A tryptophan near the end of the chain, set among alanines on a helix, marked this site on a DUF433 domain-containing protein from Planctomycetia. The binder was a 91-residue helical minibinder. All structures and binding outcomes described here were computed, not measured.

Target sequence: MSTTLETTLVRTPDTCGGRLRIDGTRMTVGHIVWLTRQGLSAEQIVEQHPQRTLGEIHTVLAWYYDHREAFDAEMAEDNECDEAAARQWADKAS

Starting binder: QLIANRVAGFMARHPEAGEKLLRAAERAGDEESLRRAALALEDEHGDAAMYMLALLQELVRLEGEERERQLSAFPPEVRERIVRTVERLRQ

A model of the two together, with the target as the first chain:
């Protein structure tokens, strides 16, 4: 008898800007990584996001640690794009 | 990395969704109500709702230069609304 993991990570072009996320949710891998960088444990993340499970969080973290270098570069690029958009928005409105 | 940039970037790209998100934050009367509102919006707006929650929680803690740096990501009108929301949550 075989088993499968219930948590799948997916990218969908029209969902969350195509960012990697937990399938069936709008919770991105980048958001979970960001929360851990703020010092939250997986248990604390679930406390703040009770629709998530520890299995989901640990699946994301396991994937992240296996892809850390490339995914950190992706997150850095996303942050730069968000920063540029925010600067343009703030400048236009002032 | 500044959480404010993520929120502001979303609001700049999705004005109607951003307004809905900001209004939900404004209607919350305390931190627990804010958390419930953000969770209710997660299915519709994804991680943007949770980033808004994280931003407001952070702004409640921050003071001085770091607080102003985060707020500078937003146009003045939006910044004023965020500040009012944060001040209410501090009580």
């Amino acid at each position: 008898m075989s088993t499968t993991l219930e948590t799948t990570l997916v990218r969908t072009p029209d969902t969350c800007g195509g960012r990697l996320r937990i399938d069936g949710t709008r919770m991105t891998v980048g958001h979970i990584v960001w929360l851990t960088r703020q010092g939250l444990s997986a248990e604390q993340i679930v406390e703040q996001h009770p629709q998530r499970t520890l299995g989901e969080i640990h699946t994301v973290l396991a994937w992240y640690y296996d892809h850390r270098e490339a995914f950190d570069a992706e997150m850095a690029e996303d942050n730069e794009c968000d920063e540029a958009a925010a600067r343009q928005w703030a400048d236009k409105a002032s | 990395q500044l959480i404010a940039n993520r929120v502001a970037g979303f609001m700049a790209r999705h004005p109607e969704a951003g307004e809905k998100l900001l209004r939900a934050a404004e209607r919350a009367g305390d931190e627990e109500s804010l958390r419930r509102a953000a969770l209710a919006l997660e299915d519709e707006h994804g991680d943007a709702a949770m980033y808004m929650l994280a931003l407001l929680q952070e702004l409640v803690r921050l003071e001085g230069e770091e607080r102003e740096r985060q707020l500078s990501a937003f146009p003045p009108e939006v910044r004023e609304r965020i500040v009012r929301t944060v001040e209410r949550l501090r009580q």

At the start, binder Met11, Ala12, Pro75 and Val78 gathered around that tryptophan, target Trp89. Binder Ile3 and Ala54 touched a second one, target Trp34, while binder Arg6 and Arg13 formed salt bridges with target Asp82. Each step mutated the working design, the best binder so far, and was compared with it.

## Step 1

Met11Ile + Leu39Glu + Pro76Asn was disfavored by the calculation and dropped. Binder Met11 had rested on target Trp89, Leu39 had grazed target Gln51, and Pro76 had no steady contact. The variant could not be placed confidently. Branched isoleucine may have fitted the ring less well than flexible methionine, but the other mutations could equally have been responsible.

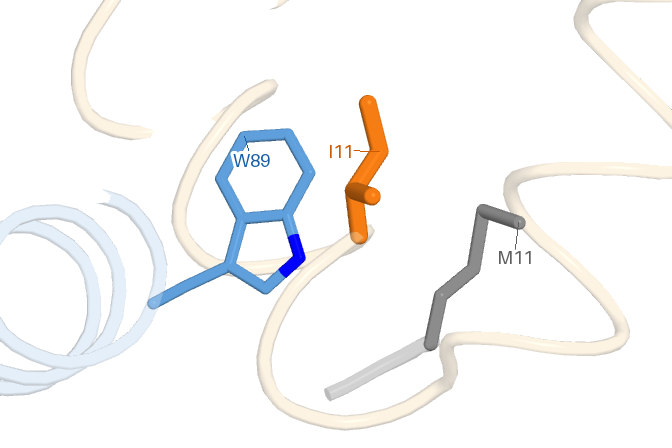
Met11Ile beside target Trp89, with the old side chain gray, the new one orange and target residues blue. The close-ups each come from a single predicted structure, whose polar contacts are dashed; the discussion ignores those that don't recur across predictions.

## Step 2

Leu2Phe raised predicted affinity and entered the working design. On the binder's first helix, leucine had made no lasting contact, whereas phenylalanine lay against target Trp34, Met75 and Asn79. The broad aromatic ring probably covered surface that leucine had left open.

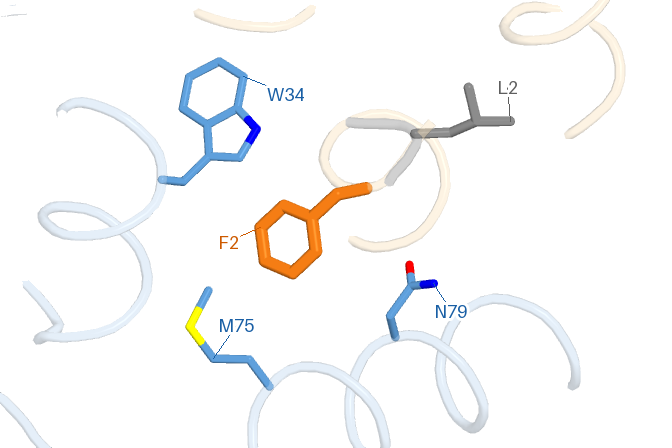
Leu2Phe with target Trp34, Met75 and Asn79.

## Step 3

Asn5Glu + Val7Leu + Met50Arg + Ala73Gly was much less likely to bind, by the model, and was discarded. No reliable pose emerged. Binder Asn5 had hydrogen-bonded to target Asn79 and touched target Glu83, which might repel a glutamate. Binder Met50 had packed against target His31 and His49, where a charge could be costly to bury. Positions 7 and 73 had offered little or no contact.

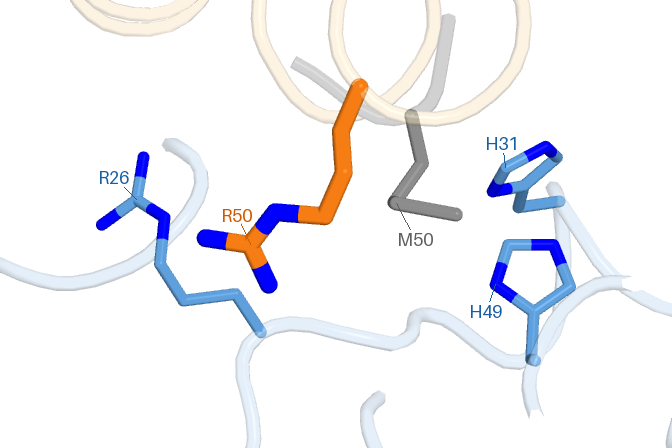
Met50Arg with target Arg26, His31 and His49.

## Step 4

The calculation strongly disfavored Arg6Asn + Ala12Phe + Asp47Gly + Phe74Val, and the working design stood. The variant had no dependable placement. It gave up the side chains that formed a salt bridge to target Asp82 (Arg6) and a hydrogen bond to target Thr28 (Asp47). It also enlarged Ala12 and shrank Phe74, both neighbors of target Trp89. Any of these could have hurt.

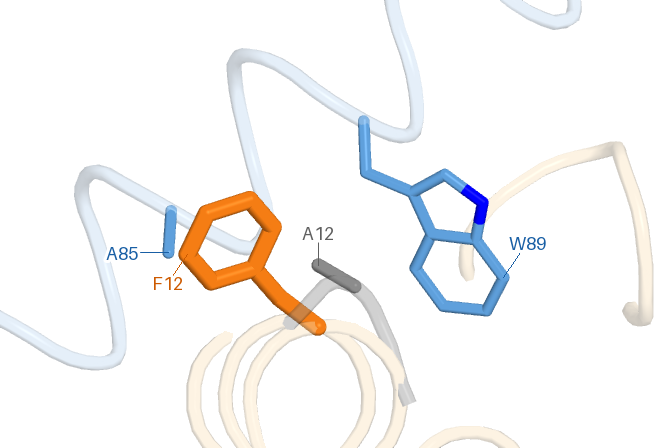
Ala12Phe near target Ala85 and Trp89, with the variant laid onto the earlier pose.

## Step 5

Ile3Leu + Arg6Lys left predicted affinity about the same and was not adopted. Leucine kept the contact with target Trp34. Lysine kept the salt bridge to target Asp82 and remained near the like charge of target Arg19, though no longer packed against it. Binder Phe2 lost touch with target Met75. The main chemistry was preserved.

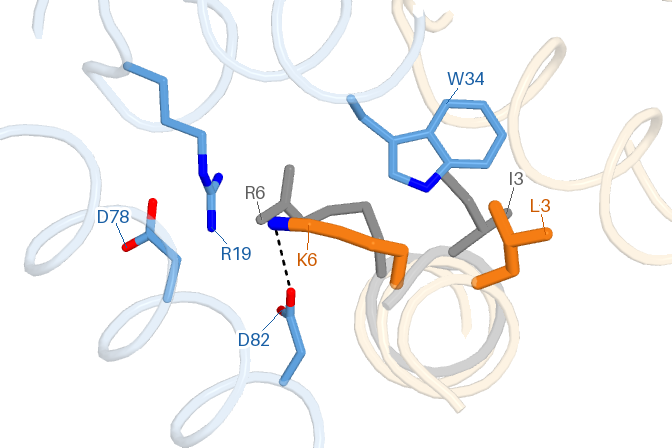
Arg6Lys and Ile3Leu with target Arg19, Trp34, Asp78 and Asp82.

## Step 6

Arg6Lys + Gly9Ala + Glu42His + Asp43Glu was favored by the calculation, and all four were carried forward. Lys6 held the bridge to target Asp82, and the new methyl group of Ala9 packed against the same residue. On the third helix, His42 settled onto target Met27, while position 43 lost its backbone hydrogen bond to target Arg26.

Elsewhere, binder Asp47 gained a hydrogen bond to target His31, and binder Tyr51 reached target Trp34. Binder Phe2, Asn5 and Ala12 lost their links to target Met75, Asn79 and Ala85, respectively. The new contacts presumably outweighed the losses, though no single mutation could be credited.

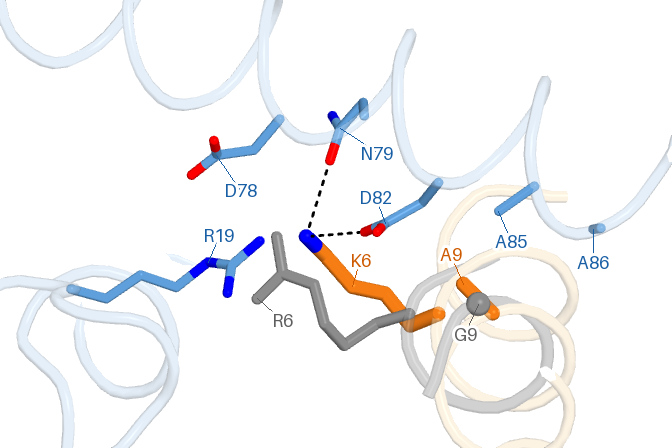
Arg6Lys and Gly9Ala with target Arg19, Asp78, Asn79, Asp82, Ala85 and Ala86.

## Step 7

Phe74Leu alone made predicted affinity far lower and was rejected. This binder loop residue had only brushed target Trp89 and Ala90, yet without it the pose became uncertain. Such light contact did not explain the loss. The ring may have supported the loop that presented binder Pro75.

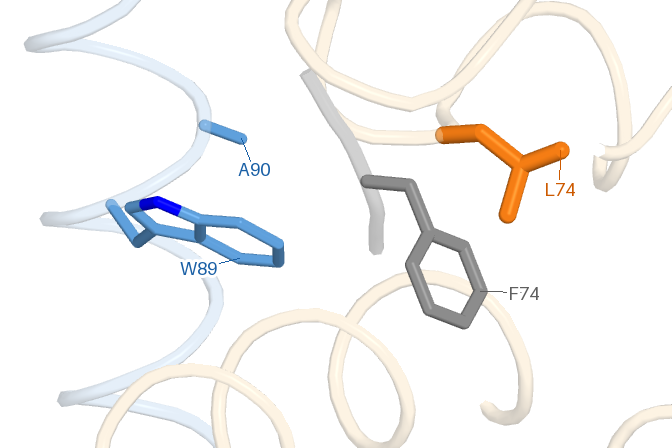
Phe74Leu near target Trp89 and Ala90, with the variant laid onto the earlier pose.

## Step 8

Met11Leu + Ala12Thr + Ser72Pro was strongly disfavored by the calculation and set aside. Leu11 and Thr12 still touched target Trp89, Thr12 added target Ala85, and position 72 still skimmed target Ala90. The contacts did not account for the result. Proline and threonine both suit helix interiors poorly, so the cost may have lain in the binder's fold.

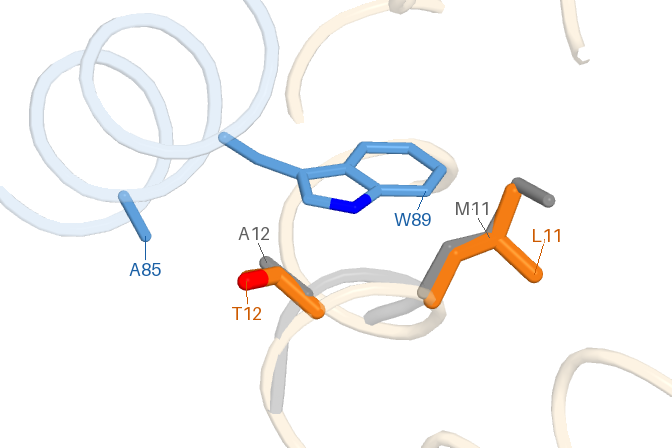
Ala12Thr and Met11Leu with target Ala85 and Trp89.

## Step 9

Glu43Asp, a reversion, made no appreciable difference to predicted affinity, so glutamate stayed. Both acids made only glancing contact with target Arg26 and Gln51, suggesting that their length mattered little.

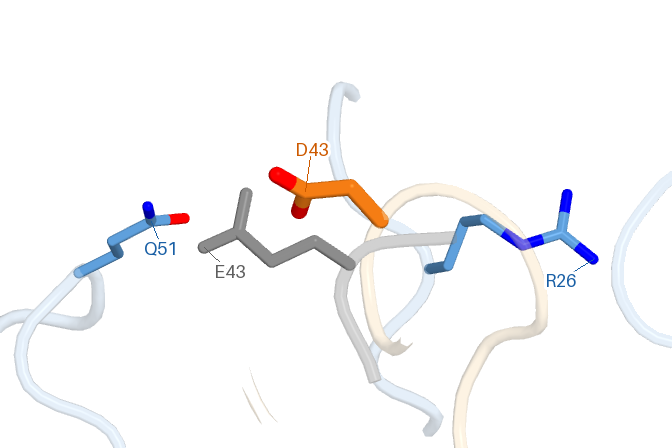
Glu43Asp with target Arg26 and Gln51.

## Step 10

With Val78Ile, the binder was about as likely to bind, by the model, and valine was retained. Both branched, nonpolar side chains reached target Trp89 from the sixth helix. The extra carbon was apparently accommodated without benefit.

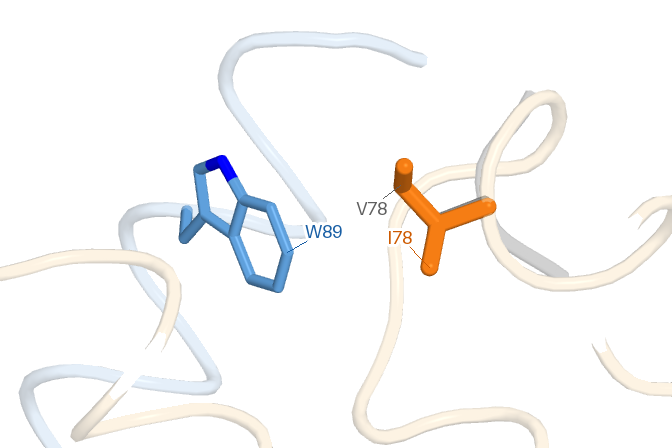
Val78Ile beside target Trp89.

## Step 11

Ile3Met + Met11Trp was neutral in the calculation and was not kept. Met3 still met target Trp34, and Trp11 still met target Trp89. Binder Phe74 gained packing on that same ring, while binder Asn5 and Ala54 lost it on target Asp82 and Trp34, respectively. Both positions seemed to accept other hydrophobic shapes.

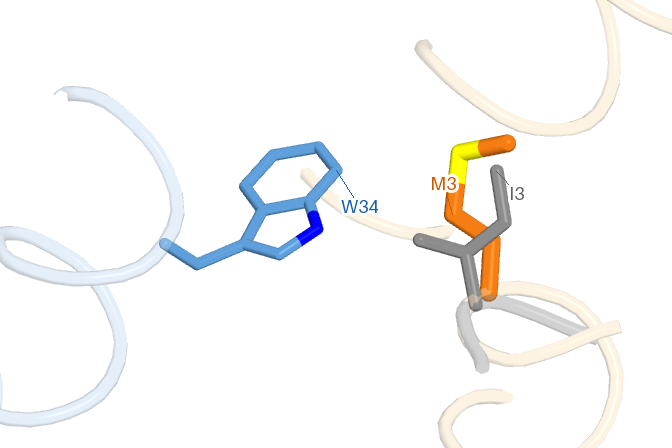
Ile3Met beside target Trp34.

## Step 12

Predicted affinity was higher with Arg35His + His45Glu, and both joined the working design. Binder Arg35 had only skirted target Glu47 and Gln48, whereas histidine packed against target Gln48 and hydrogen-bonded to its backbone. Position 45 went from no steady contact to the fringe of target Arg26, where a negative charge could be attractive. Either mutation may have helped.

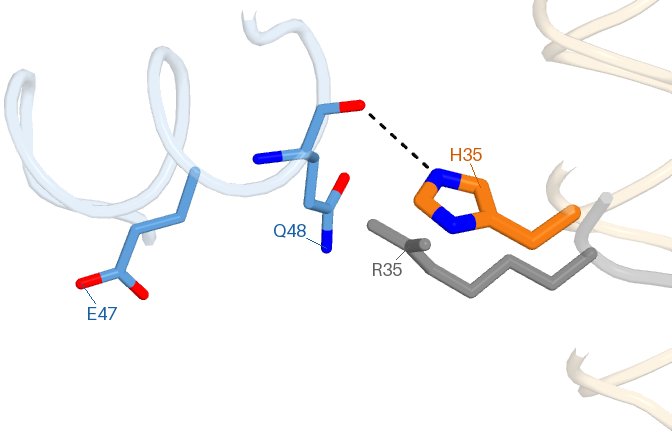
Arg35His with target Glu47 and Gln48.

## Step 13

Ala38Met made the binder far less likely to bind, by the model, and was abandoned. Neither side chain held a contact with the target, but the pose shifted. Binder Phe2 traded target Asn79 for Gly30 and His31, binder Asn5 replaced Lys6 in hydrogen-bonding to target Asn79, and binder His35 lost its bond to target Gln48. The larger residue may have disturbed the binder's own helix packing.

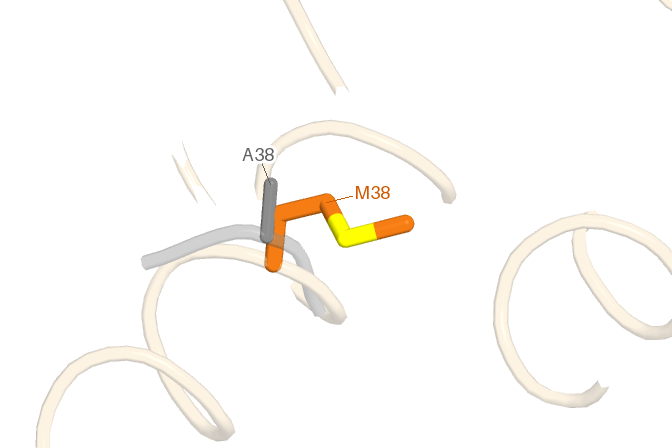
Ala38Met, with the old binder laid onto the new pose and no target residue close enough to be drawn.

## Step 14

The calculation favored Ile3Leu + Gln57Lys + Glu80Arg, which became the working design. Leu3 touched target Trp34 as isoleucine had, and positions 57 and 80 stayed out of steady contact, so the contacts left the gain unexplained. Ile3Leu had also been part of the neutral step 5. Added positive charge might have complemented the target's acidic surface from a distance.

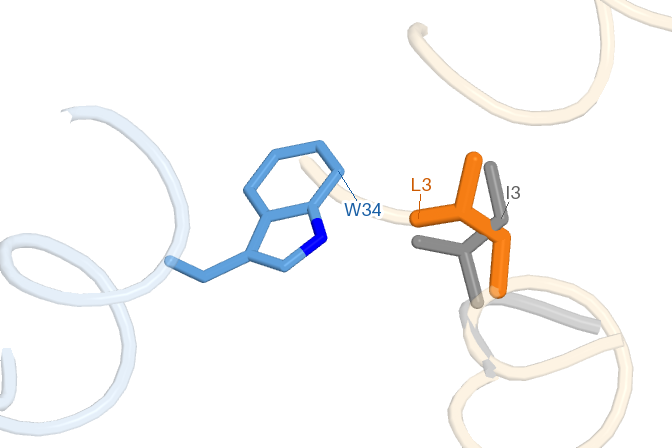
Ile3Leu beside target Trp34.

## Step 15

Asn5Asp + Ala12Leu + Glu44Asp + Pro75Glu sharply lowered predicted affinity and was dropped. No trustworthy pose was found. Binder Pro75 had lain across target Trp89, Ala90 and Ala93, a nonpolar patch ill suited to glutamate. Binder Asn5 had adjoined target Asp82 and Glu83, unpromising neighbors for another acid. Leucine might have crowded target Trp89, and position 44 had supplied a backbone hydrogen bond to target Arg26.

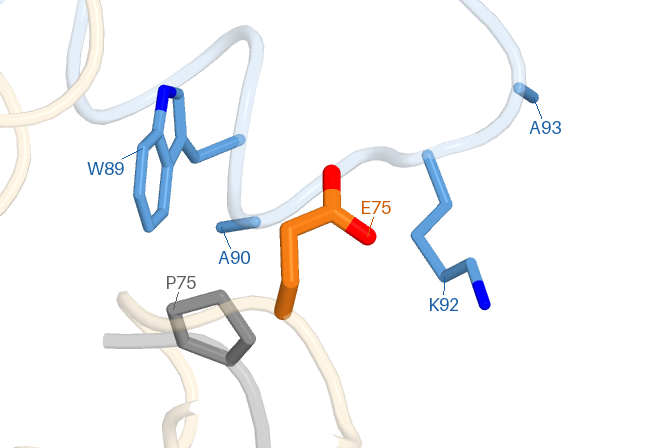
Pro75Glu with target Trp89, Ala90, Lys92 and Ala93.

## Step 16

Ala8Gly left predicted affinity essentially unchanged, and alanine remained. Removing the methyl group reduced packing on target Ala86 and Trp89 to a light touch. That contact seemed dispensable.

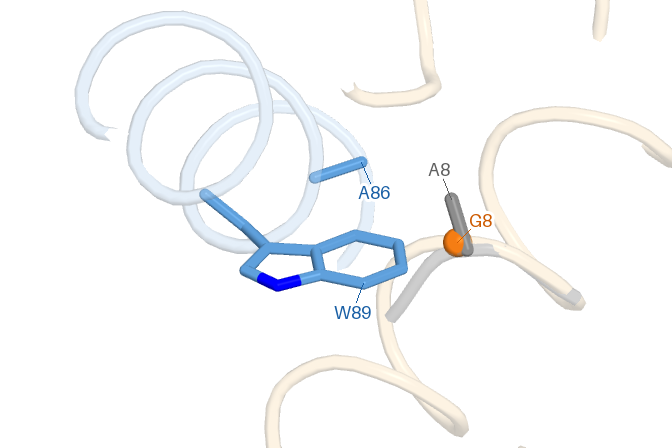
Ala8Gly with target Ala86 and Trp89.

## Step 17

Gly46Ser + Tyr51Arg was heavily disfavored by the calculation and discarded, with no confident placement. Binder Tyr51 had packed against target His31 and Trp34, and arginine replaced its ring with a flexible, charged chain. Binder Gly46, just touching target Arg26, sat in a loop that may have needed glycine's backbone freedom.

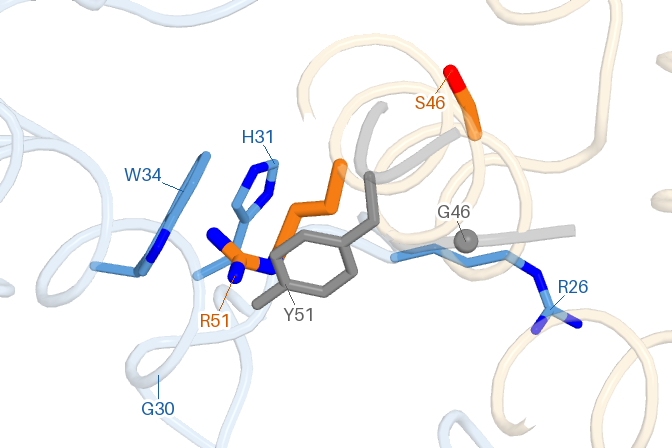
Tyr51Arg and Gly46Ser near target Arg26, Gly30, His31 and Trp34, with the variant laid onto the earlier pose.

## Step 18

Leu3Ile + Glu43Leu + Asp47Gln + Pro75Asp gave much lower predicted affinity and was not kept. The pose was again unresolved. Binder Asp47 had hydrogen-bonded to target Thr28 and His31, an arrangement that longer, neutral glutamine might not reproduce. Position 43 lost its charge near target Arg26 and Arg52, and position 75 again offered an acid to a nonpolar patch. Isoleucine at position 3, on target Trp34, had been tolerated before.

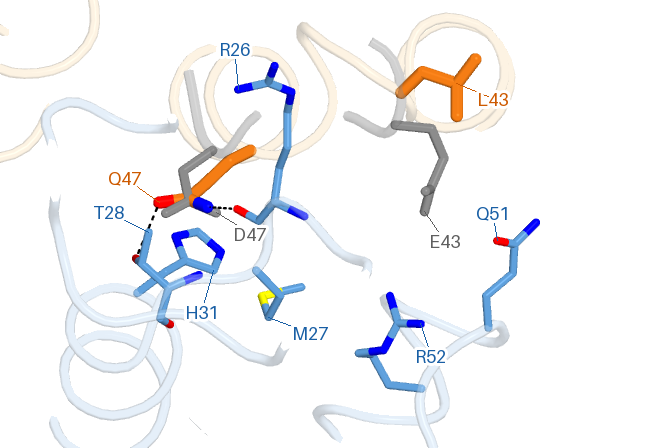
Asp47Gln and Glu43Leu with target Arg26, Met27, Thr28, His31, Gln51 and Arg52.

## The final design

The best design came from step 14, with a confidently modelled interface and predicted affinity far above the start. It carried Leu2Phe + Ile3Leu + Arg6Lys + Gly9Ala + Arg35His + Glu42His + Asp43Glu + His45Glu + Gln57Lys + Glu80Arg.

Final binder: QFLANKVAAFMARHPEAGEKLLRAAERAGDEESLHRAALALHEEEGDAAMYMLALLKELVRLEGEERERQLSAFPPEVRRRIVRTVERLRQ

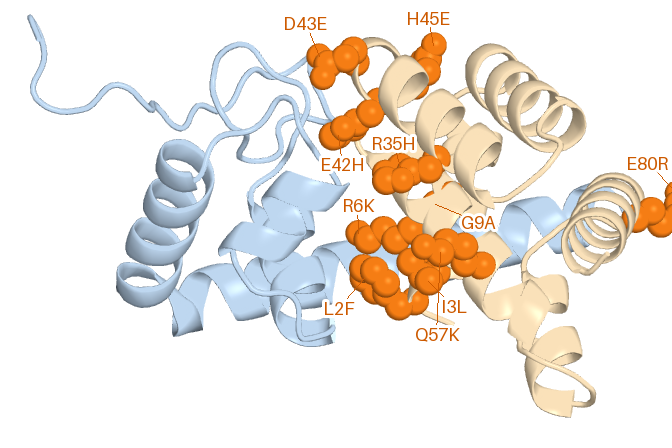
The whole final complex, with the target pale blue, the binder pale orange and side chains that differ from the start as orange spheres.

## What this target wants

The predictions favored nonpolar cover for both target tryptophans. Around target Trp34, that meant an aromatic ring at binder position 2, the only gain traced to one mutation, alongside a hydrophobic residue at 3, Tyr51 and Ala54. Around target Trp89, it meant methionine or tryptophan at binder position 11, small Ala12, Pro75 and valine or isoleucine at 78, with Phe74 kept in the loop.

The favored designs also set positive side chains at binder positions 6 and 13 against target Asp82, and Asp47 against target Thr28 and His31. Binder Met50 covered target His31 and His49, His42 covered target Met27, and the backbone of Glu44 bonded to target Arg26.

The clearest things to avoid, by the model, were leucine at binder position 74 and methionine at 38, although both sites had little or no target contact. Acids at 5 or 75, arginine at 50 or 51, larger residues at 12 and loss of Asp47 were also disfavored, but only in combination with other mutations, so their individual costs remained uncertain.